The target is a NACHT-NTPase and P-loop NTPases N-terminal domain-containing protein from Tuber, and the sequence used may be just one domain of it. The binder is a 126-residue nanobody, numbered sequentially rather than by an antibody scheme.

Target: MPKQKPSSAKALYRAAASARFLAEDVRAALLICPQLPHVDEIIRGVDEIGGVLDGVLGGLRDGSEKEGLEREVVERCRRTLDAVVGVVDLFLEEEVEGY

Starting nanobody: QVQLQESGGGLVMTGGSLRLSCAVSGRGISRLAIAWFRQAPGKEREFVSGMGWSDGSTYSADSVKDRFTISRDKTKNTVYLQMNSLKPEDTAVYYCAALIDLLGRPYTSEERFAYWGQGTQVTVSS

Backbone model:
Amino acid sequence: MPKQKPSSAKALYRAAASARFLAEDVRAALLICPQLPHVDEIIRGVDEIGGVLDGVLGGLRDGSEKEGLEREVVERCRRTLDAVVGVVDLFLEEEVEGY
Amino acid sequence: QVQLQESGGGLVMTGGSLRLSCAVSGRGISRLAIAWFRQAPGKEREFVSGMGWSDGSTYSADSVKDRFTISRDKTKNTVYLQMNSLKPEDTAVYYCAALIDLLGRPYTSEERFAYWGQGTQVTVSS
Repeated sequence: MPKQKPSSAKALYRAAASARFLAEDVRAALLICPQLPHVDEIIRGVDEIGGVLDGVLGGLRDGSEKEGLEREVVERCRRTLDAVVGVVDLFLEEEVEGY
Repeated sequence: QVQLQESGGGLVMTGGSLRLSCAVSGRGISRLAIAWFRQAPGKEREFVSGMGWSDGSTYSADSVKDRFTISRDKTKNTVYLQMNSLKPEDTAVYYCAALIDLLGRPYTSEERFAYWGQGTQVTVSS
């Protein structure tokens, strides 16, 4: 069963990379939501998540694998980013003009 | 939390047409960008066509833009890839993929896509 381990590492890399790109996009969206409460604090949190994900990606690329712990870290980062997306999404809606 | 399921693959003659479907379920569907990728035997997975779910904007790889059309049916939460004038070089496993698109950008790199279907085989025979 040689494919299971490479598939697992490939899946972890994909999860980390897509989360890292999401962090970039979330950060950019936060900059256009100045009315969002605590936006500077949220941006700092997103930047910390980016740094964690950069570390995970670096470790996966150079083969220093700790896939069990890295998977949990990536999942936690993604859940936090998804929560921020939910908040940002509320402030990106501009349709309330309905006269 | 987003799930994607492809269907509609099969065997088709050169010059023929085929429509692939990608059923989308989960939360936040309106914020998704959804794309088709394909992987031929021995080749890297490549971008085919994509669209933003909410605004319906579309973008396609140059190699298919005259023959393939991406569309969606919001009532069925389904994205389609209409493939016309099929050629043997279109033979591949086709994957539906999605990402959360906050900025409305046309993403084509597979690394950006967090959600993937299992793939559906398309075979174009002479």

The site spans two helical stretches of the target, Lys10 to Ala29 and Val74 to Asp89, plus loop residues Leu92 and Glu93. It mixes nonpolar side chains (Phe21, Leu22, Val26, Val85) with charged ones (Arg14, Asp25, Arg78, Asp82, Asp89). All structures and binding outcomes here are computed predictions, not measurements.

The starting nanobody engages mainly through CDR3, while Arg31 in CDR1 pairs with target Asp89. In the framework, Trp116 lies against target Arg14, and Arg45 sits near that same positive charge. Each step edits the baseline, the best design so far.

E110D/A114F scores far below the baseline. In CDR3, Glu110 has no lasting target contact, and Ala114 only grazes target Ser18 and Arg78. The variant shortens the acid and replaces a methyl group with a ring. Its placement on the target is uncertain, so contacts cannot show which edit is responsible.

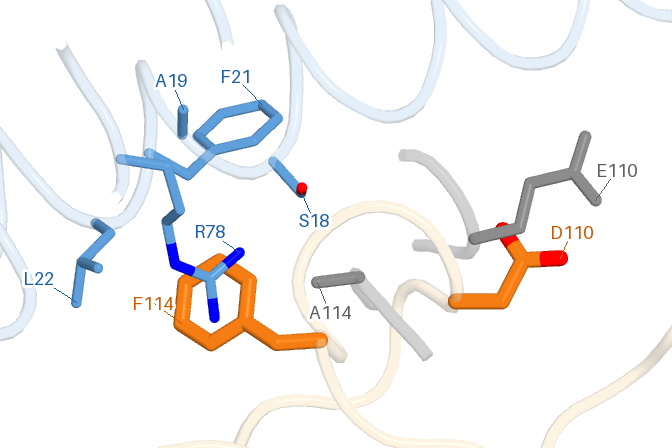
A114F and E110D near target Ser18, Phe21, Leu22 and Arg78, with old side chains gray, new ones orange and target residues blue. The close-ups each come from a single predicted structure, whose polar contacts are dashed; some don't hold up in repeat predictions, and the text doesn't count them.

E110D/E111D also scores far below the baseline. Binder Glu111 rests against target Phe21 and makes a backbone-to-backbone hydrogen bond with Ser18. Both edits keep the negative charge while shortening its reach by one carbon, yet no reliable binding mode emerges.

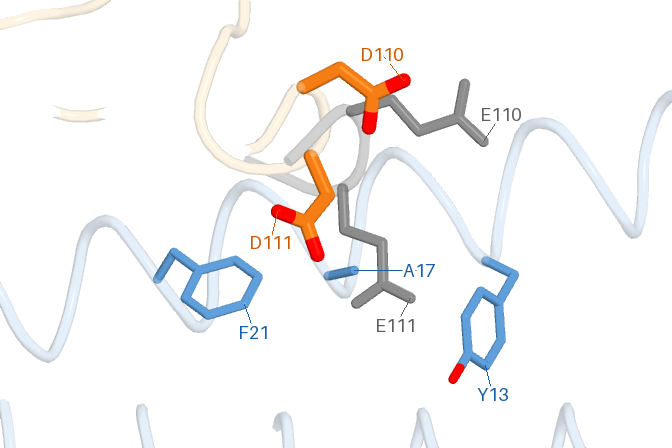
E111D and E110D, with target Tyr13, Ala17 and Phe21.

With I100Y/E110D, the design scores far below the baseline. Ile100 in CDR3 makes a nonpolar contact with target Leu22, and tyrosine is bulkier and polar at its tip. The complex is too uncertain to interpret. E110D recurs in these failures and is a suspect, although it is never tested alone.

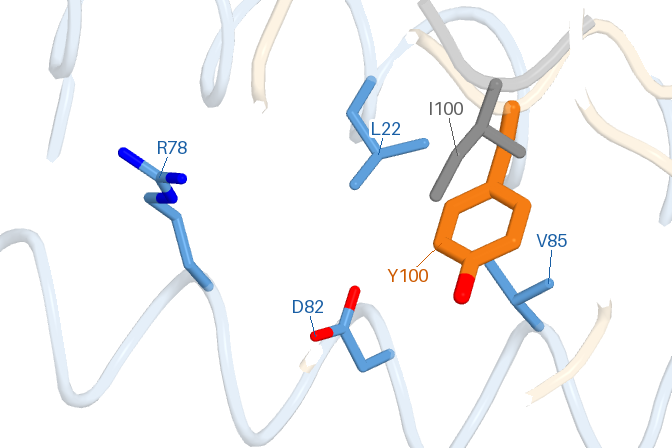
I100Y beside target Leu22, Arg78, Asp82 and Val85.

F113Q/Y115F scores well below the baseline, by a large margin. In CDR3, Phe113 brushes target Arg14 and Ser18, and Tyr115 hydrogen-bonds to Arg78. The edits remove a ring from one and a hydroxyl from the other. Either might matter, but the variant has no dependable placement.

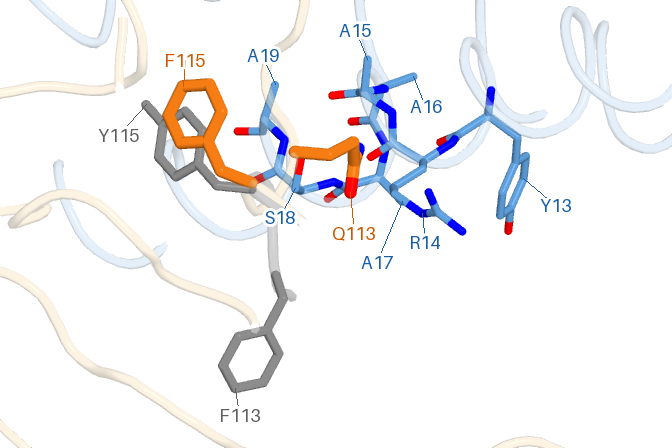
F113Q and Y115F overlaid on the baseline pose, with target residues Tyr13 through Ala19.

R31L/Y115F scores far below the baseline too. Leucine cannot reproduce the salt bridge from binder Arg31 to target Asp89, and Tyr115 again loses its hydroxyl. Giving up polar anchors plausibly explains why the model cannot settle on a pose.

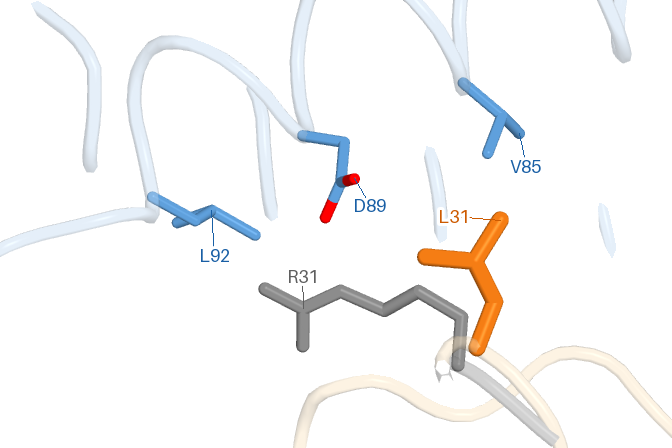
R31L overlaid on the baseline pose, near target Val85, Asp89 and Leu92.

The pair R105K/R112W scores far below the baseline. In CDR3, Arg105 only skims target Asp25, whereas Arg112 forms a salt bridge with it and lies against Phe21. Tryptophan could cover a ring but cannot balance an acid. That is a likely cost, though the variant's contacts are unresolved.

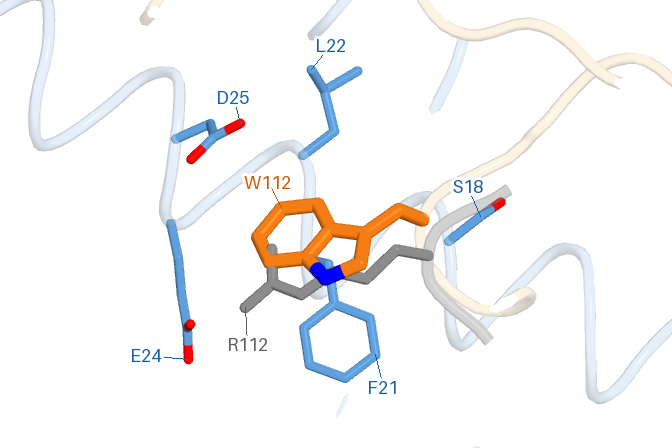
R112W among target Ser18, Phe21, Leu22, Glu24 and Asp25.

R31K/F113W scores far below the baseline. Binder Lys31 preserves the contact and salt bridge with target Asp89, and Trp113 touches Arg14 and Ser18 as lightly as phenylalanine does. The pose shifts, and binder Glu110 gains a salt bridge to Arg14. These contacts do not explain the drop.

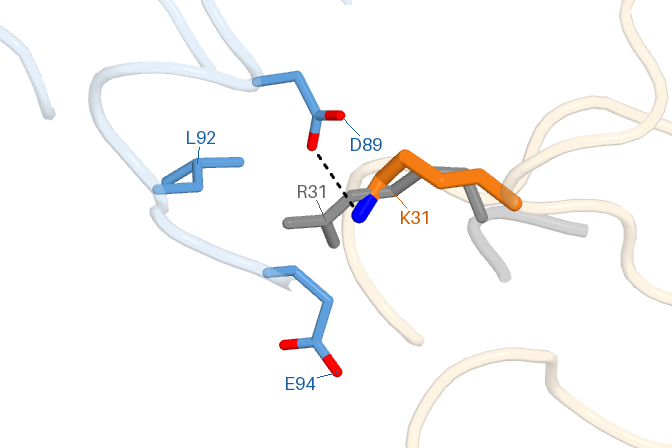
R31K with target Asp89, Leu92 and Glu94.

For G28T/I100Y/E111D, the design scores far below the baseline. Thr28 in CDR1, like the glycine, finds no lasting partner. In a shifted pose, binder Tyr100 meets target Val85 instead of Leu22, and Arg31 reaches Leu92. Asp111 only grazes Arg14, Ala17, Ser18 and Phe21, without the backbone bond to Ser18, and binder Tyr115 loses its bond to Arg78. Those missing hydrogen bonds may account for the decline.

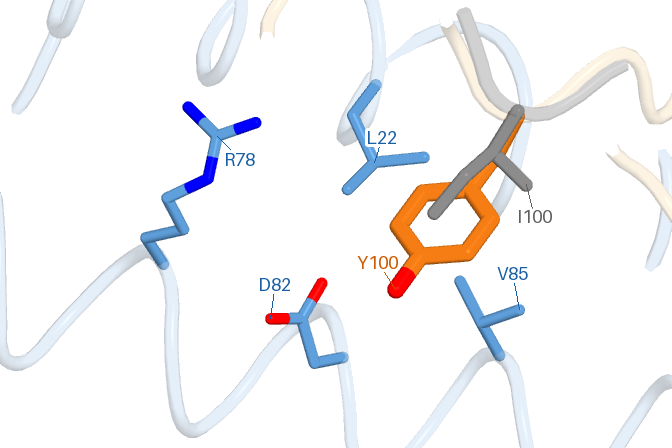
I100Y near target Leu22, Arg78, Asp82 and Val85.

L102E/R105N/R112K scores far below the baseline. Leu102 in CDR3 occupies a nonpolar patch of target Val26, Ala29 and Val85, where a carboxylate would be costly to bury. The other edits remove one positive charge near target Asp25 and reshape another. With no trustworthy complex, their shares cannot be separated.

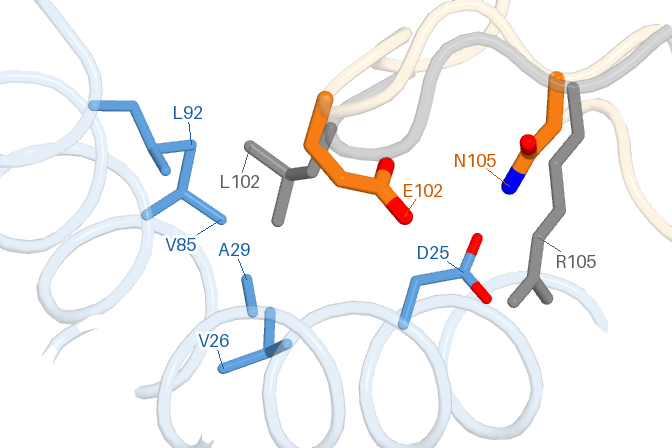
L102E and R105N overlaid on the baseline pose, with target Asp25, Val26, Ala29 and Val85.

Combining I100L/P106R/E111D gives a design that scores far below the baseline. Leucine moves the branch of the side chain facing target Leu22, and the acid beside Phe21 is shortened. Binder Pro106 has no stable contact, but arginine there adds charge and frees the CDR3 backbone. The pose is uncertain, and so is the cause.

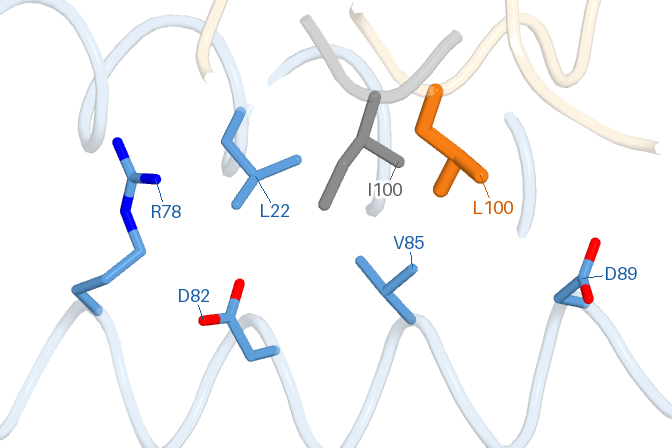
I100L with target Leu22, Arg78, Asp82, Val85 and Asp89.

L103Y/E111K scores far below the baseline. Leu103 in CDR3 sits against target Asp25, Ala28 and Ala29, where a tyrosine may fit poorly. Lysine at binder position 111 reverses the charge in a segment near target Arg14. Both explanations are tentative, since the nanobody cannot be reliably placed.

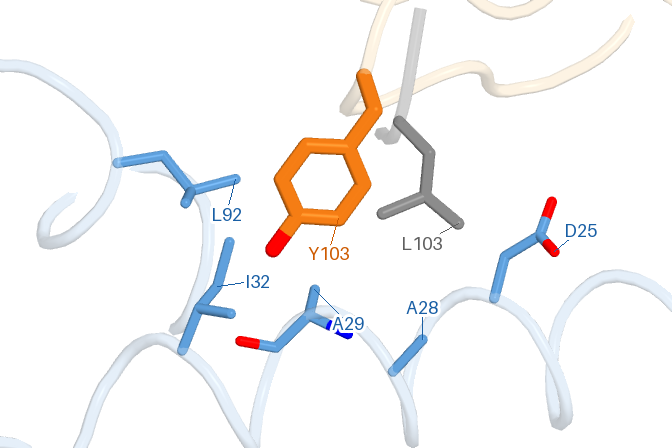
L103Y overlaid on the baseline pose, near target Asp25, Ala28, Ala29 and Ile32.

R31N/A114Q scores far below the baseline. Asparagine is too short and uncharged to replace binder Arg31 against target Asp89, and glutamine puts a flexible amide near Ser18 and Arg78. No convincing complex results. Leucine, lysine and asparagine at position 31 all appear in losing designs, though always with another edit.

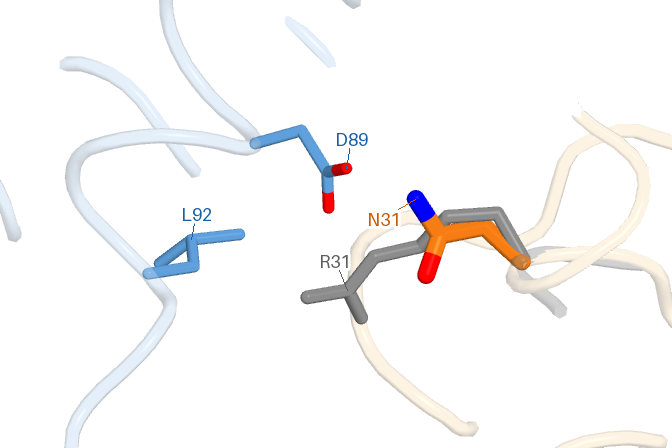
R31N overlaid on the baseline pose, beside target Asp89 and Leu92.

L99E/A114F scores above the baseline and replaces it. Leu99 in CDR3 has no regular partner, but Glu99 forms a salt bridge with target Arg78. Phe114 turns alanine's glancing contact into packing against Ala15, Ala19 and Arg78, with a backbone hydrogen bond to Ser18. The pose shifts: binder Tyr115 now bonds to target Asp82, Glu110 meets Arg14, and Leu102 meets Asp25. In exchange, Leu102 leaves Ala29, and Leu103 leaves Ala28 and Ala29.

The edits may cooperate, with the acid holding the charged end of Arg78 while the ring lies alongside it. A114F also appears in the unsuccessful pairing with E110D, so the ring is not sufficient in every context.

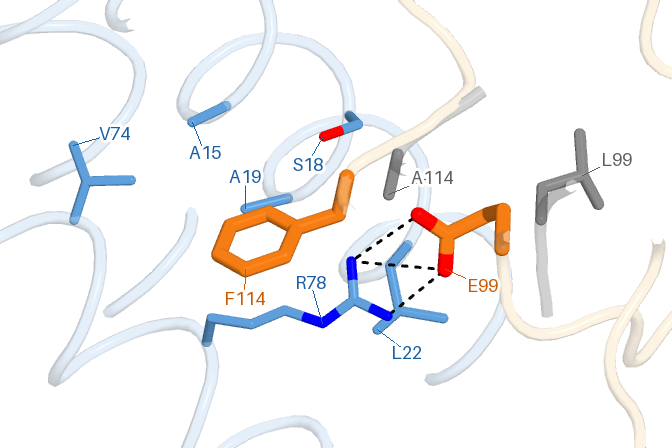
A114F and L99E with target Ala15, Ser18, Ala19, Leu22 and Arg78.

G52K/I100Y scores above this baseline and is carried forward. Position 52 in CDR2 has no sustained target contact as glycine or lysine. Binder Ile100, which in this pose touches target Leu22 and Val85, becomes a tyrosine touching only Val85. Binder Glu111 gains Ala17, and Leu102 loses Asp25. The contacts offer no clear reason for the gain. Given the earlier results with I100Y, its value probably depends on the surrounding sequence.

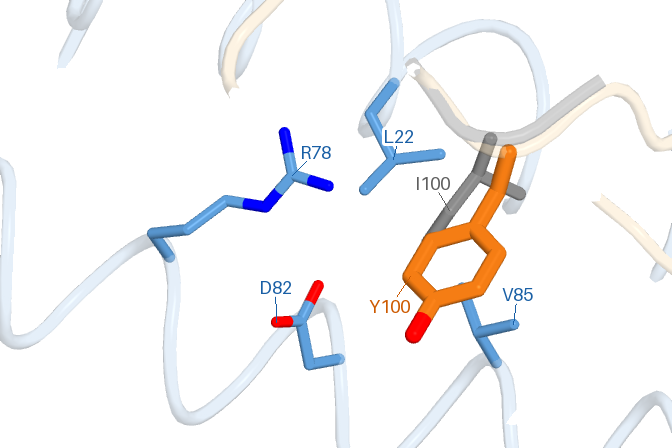
I100Y among target Leu22, Arg78, Asp82 and Val85.

E99A/F114Y scores far below the baseline, so neither edit stays. Binder Ala99 cannot form the salt bridge to target Arg78. In a shifted pose, Tyr114 leaves Ala15 and Ser18 for Phe21, Leu22 and Asp25, hydrogen-bonding to Asp25 and, through the backbone, to Arg78. Binder Arg27 reaches Asp89 and Tyr100 reaches Asp25, but Arg31 loses Asp89 and Leu102 loses Val26. The new contacts apparently fail to compensate for the lost salt bridges and packing.

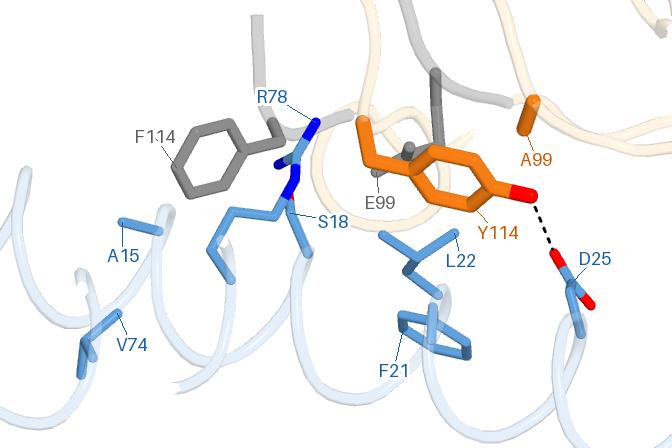
F114Y and E99A with target Ala15, Ser18, Phe21, Asp25 and Arg78.

G28T/P106I/E111D scores above the baseline and takes its place. Binder Thr28 now rests against target Asp89, supplying a side chain that glycine lacks. Ile106, like the proline, stays out of regular contact. Asp111 retains the glutamate's contacts with target Tyr13 and Ala17 and the backbone bond to Ser18, while Tyr100 adds Leu22. G28T and E111D also occur together in a losing design, where Thr28 finds no partner and the Ser18 bond breaks. They may suit the present pose better, but no single edit can be credited.

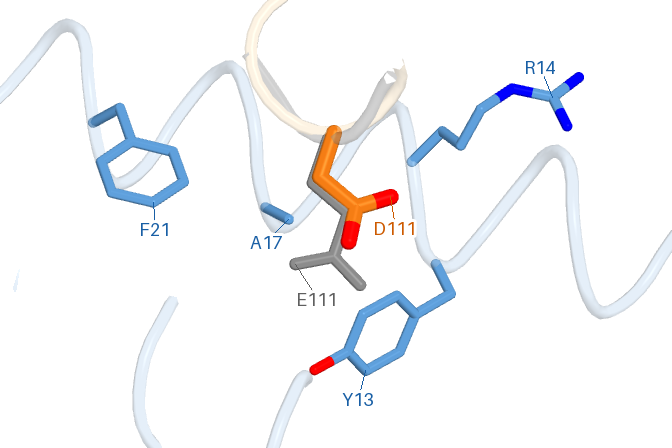
E111D with target Tyr13, Arg14, Ala17 and Phe21.

This design is the best overall. It carries G28T/G52K/L99E/I100Y/P106I/E111D/A114F, scores far above the starting nanobody, and has a confidently predicted interface.

Final nanobody: QVQLQESGGGLVMTGGSLRLSCAVSGRTISRLAIAWFRQAPGKEREFVSGMKWSDGSTYSADSVKDRFTISRDKTKNTVYLQMNSLKPEDTAVYYCAAEYDLLGRIYTSEDRFFYWGQGTQVTVSS

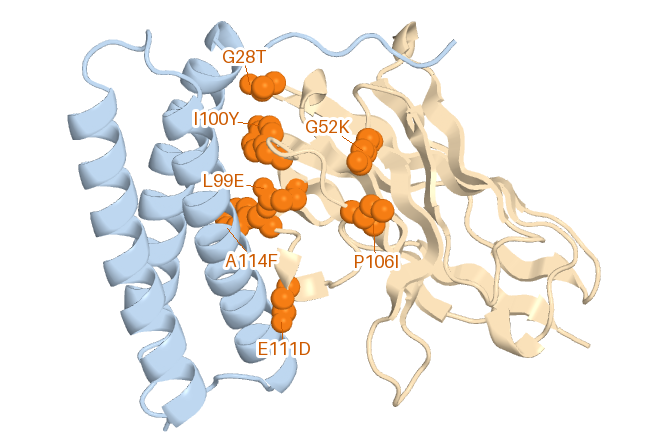
The final complex, with the target pale blue, the binder pale orange and side chains that differ from the start as orange spheres.

The predictions favor a binder that lays nonpolar CDR3 side chains across the helices and answers the surrounding charges. Leu102 covers target Val26, Ala29 and Val85, with Leu103 beside Asp25 and Ala28. Tyr100 bridges Leu22 and Val85, and Phe114 fits against Ala15 and Arg78. Target Arg78 is best served by an acid at binder position 99, and Asp82 by a hydrogen-bonding side chain such as Tyr115. Target Asp89 takes Arg31, with Thr28 alongside. Target Asp25 takes Arg105, Arg112 and Tyr107, and Arg112 also covers Phe21. An acid at 111 and Phe114 hold Ser18 through backbone bonds, while framework Glu44 pairs with target Lys10.

The predictions argue against replacing Arg31 or Arg112, removing the Tyr115 hydroxyl, shortening Glu110, placing charge at 102, reversing it at 111, or combining E99A with F114Y. Every edit is tested in combination, so these cautions are provisional, and an edit that fails in one pose may serve in another.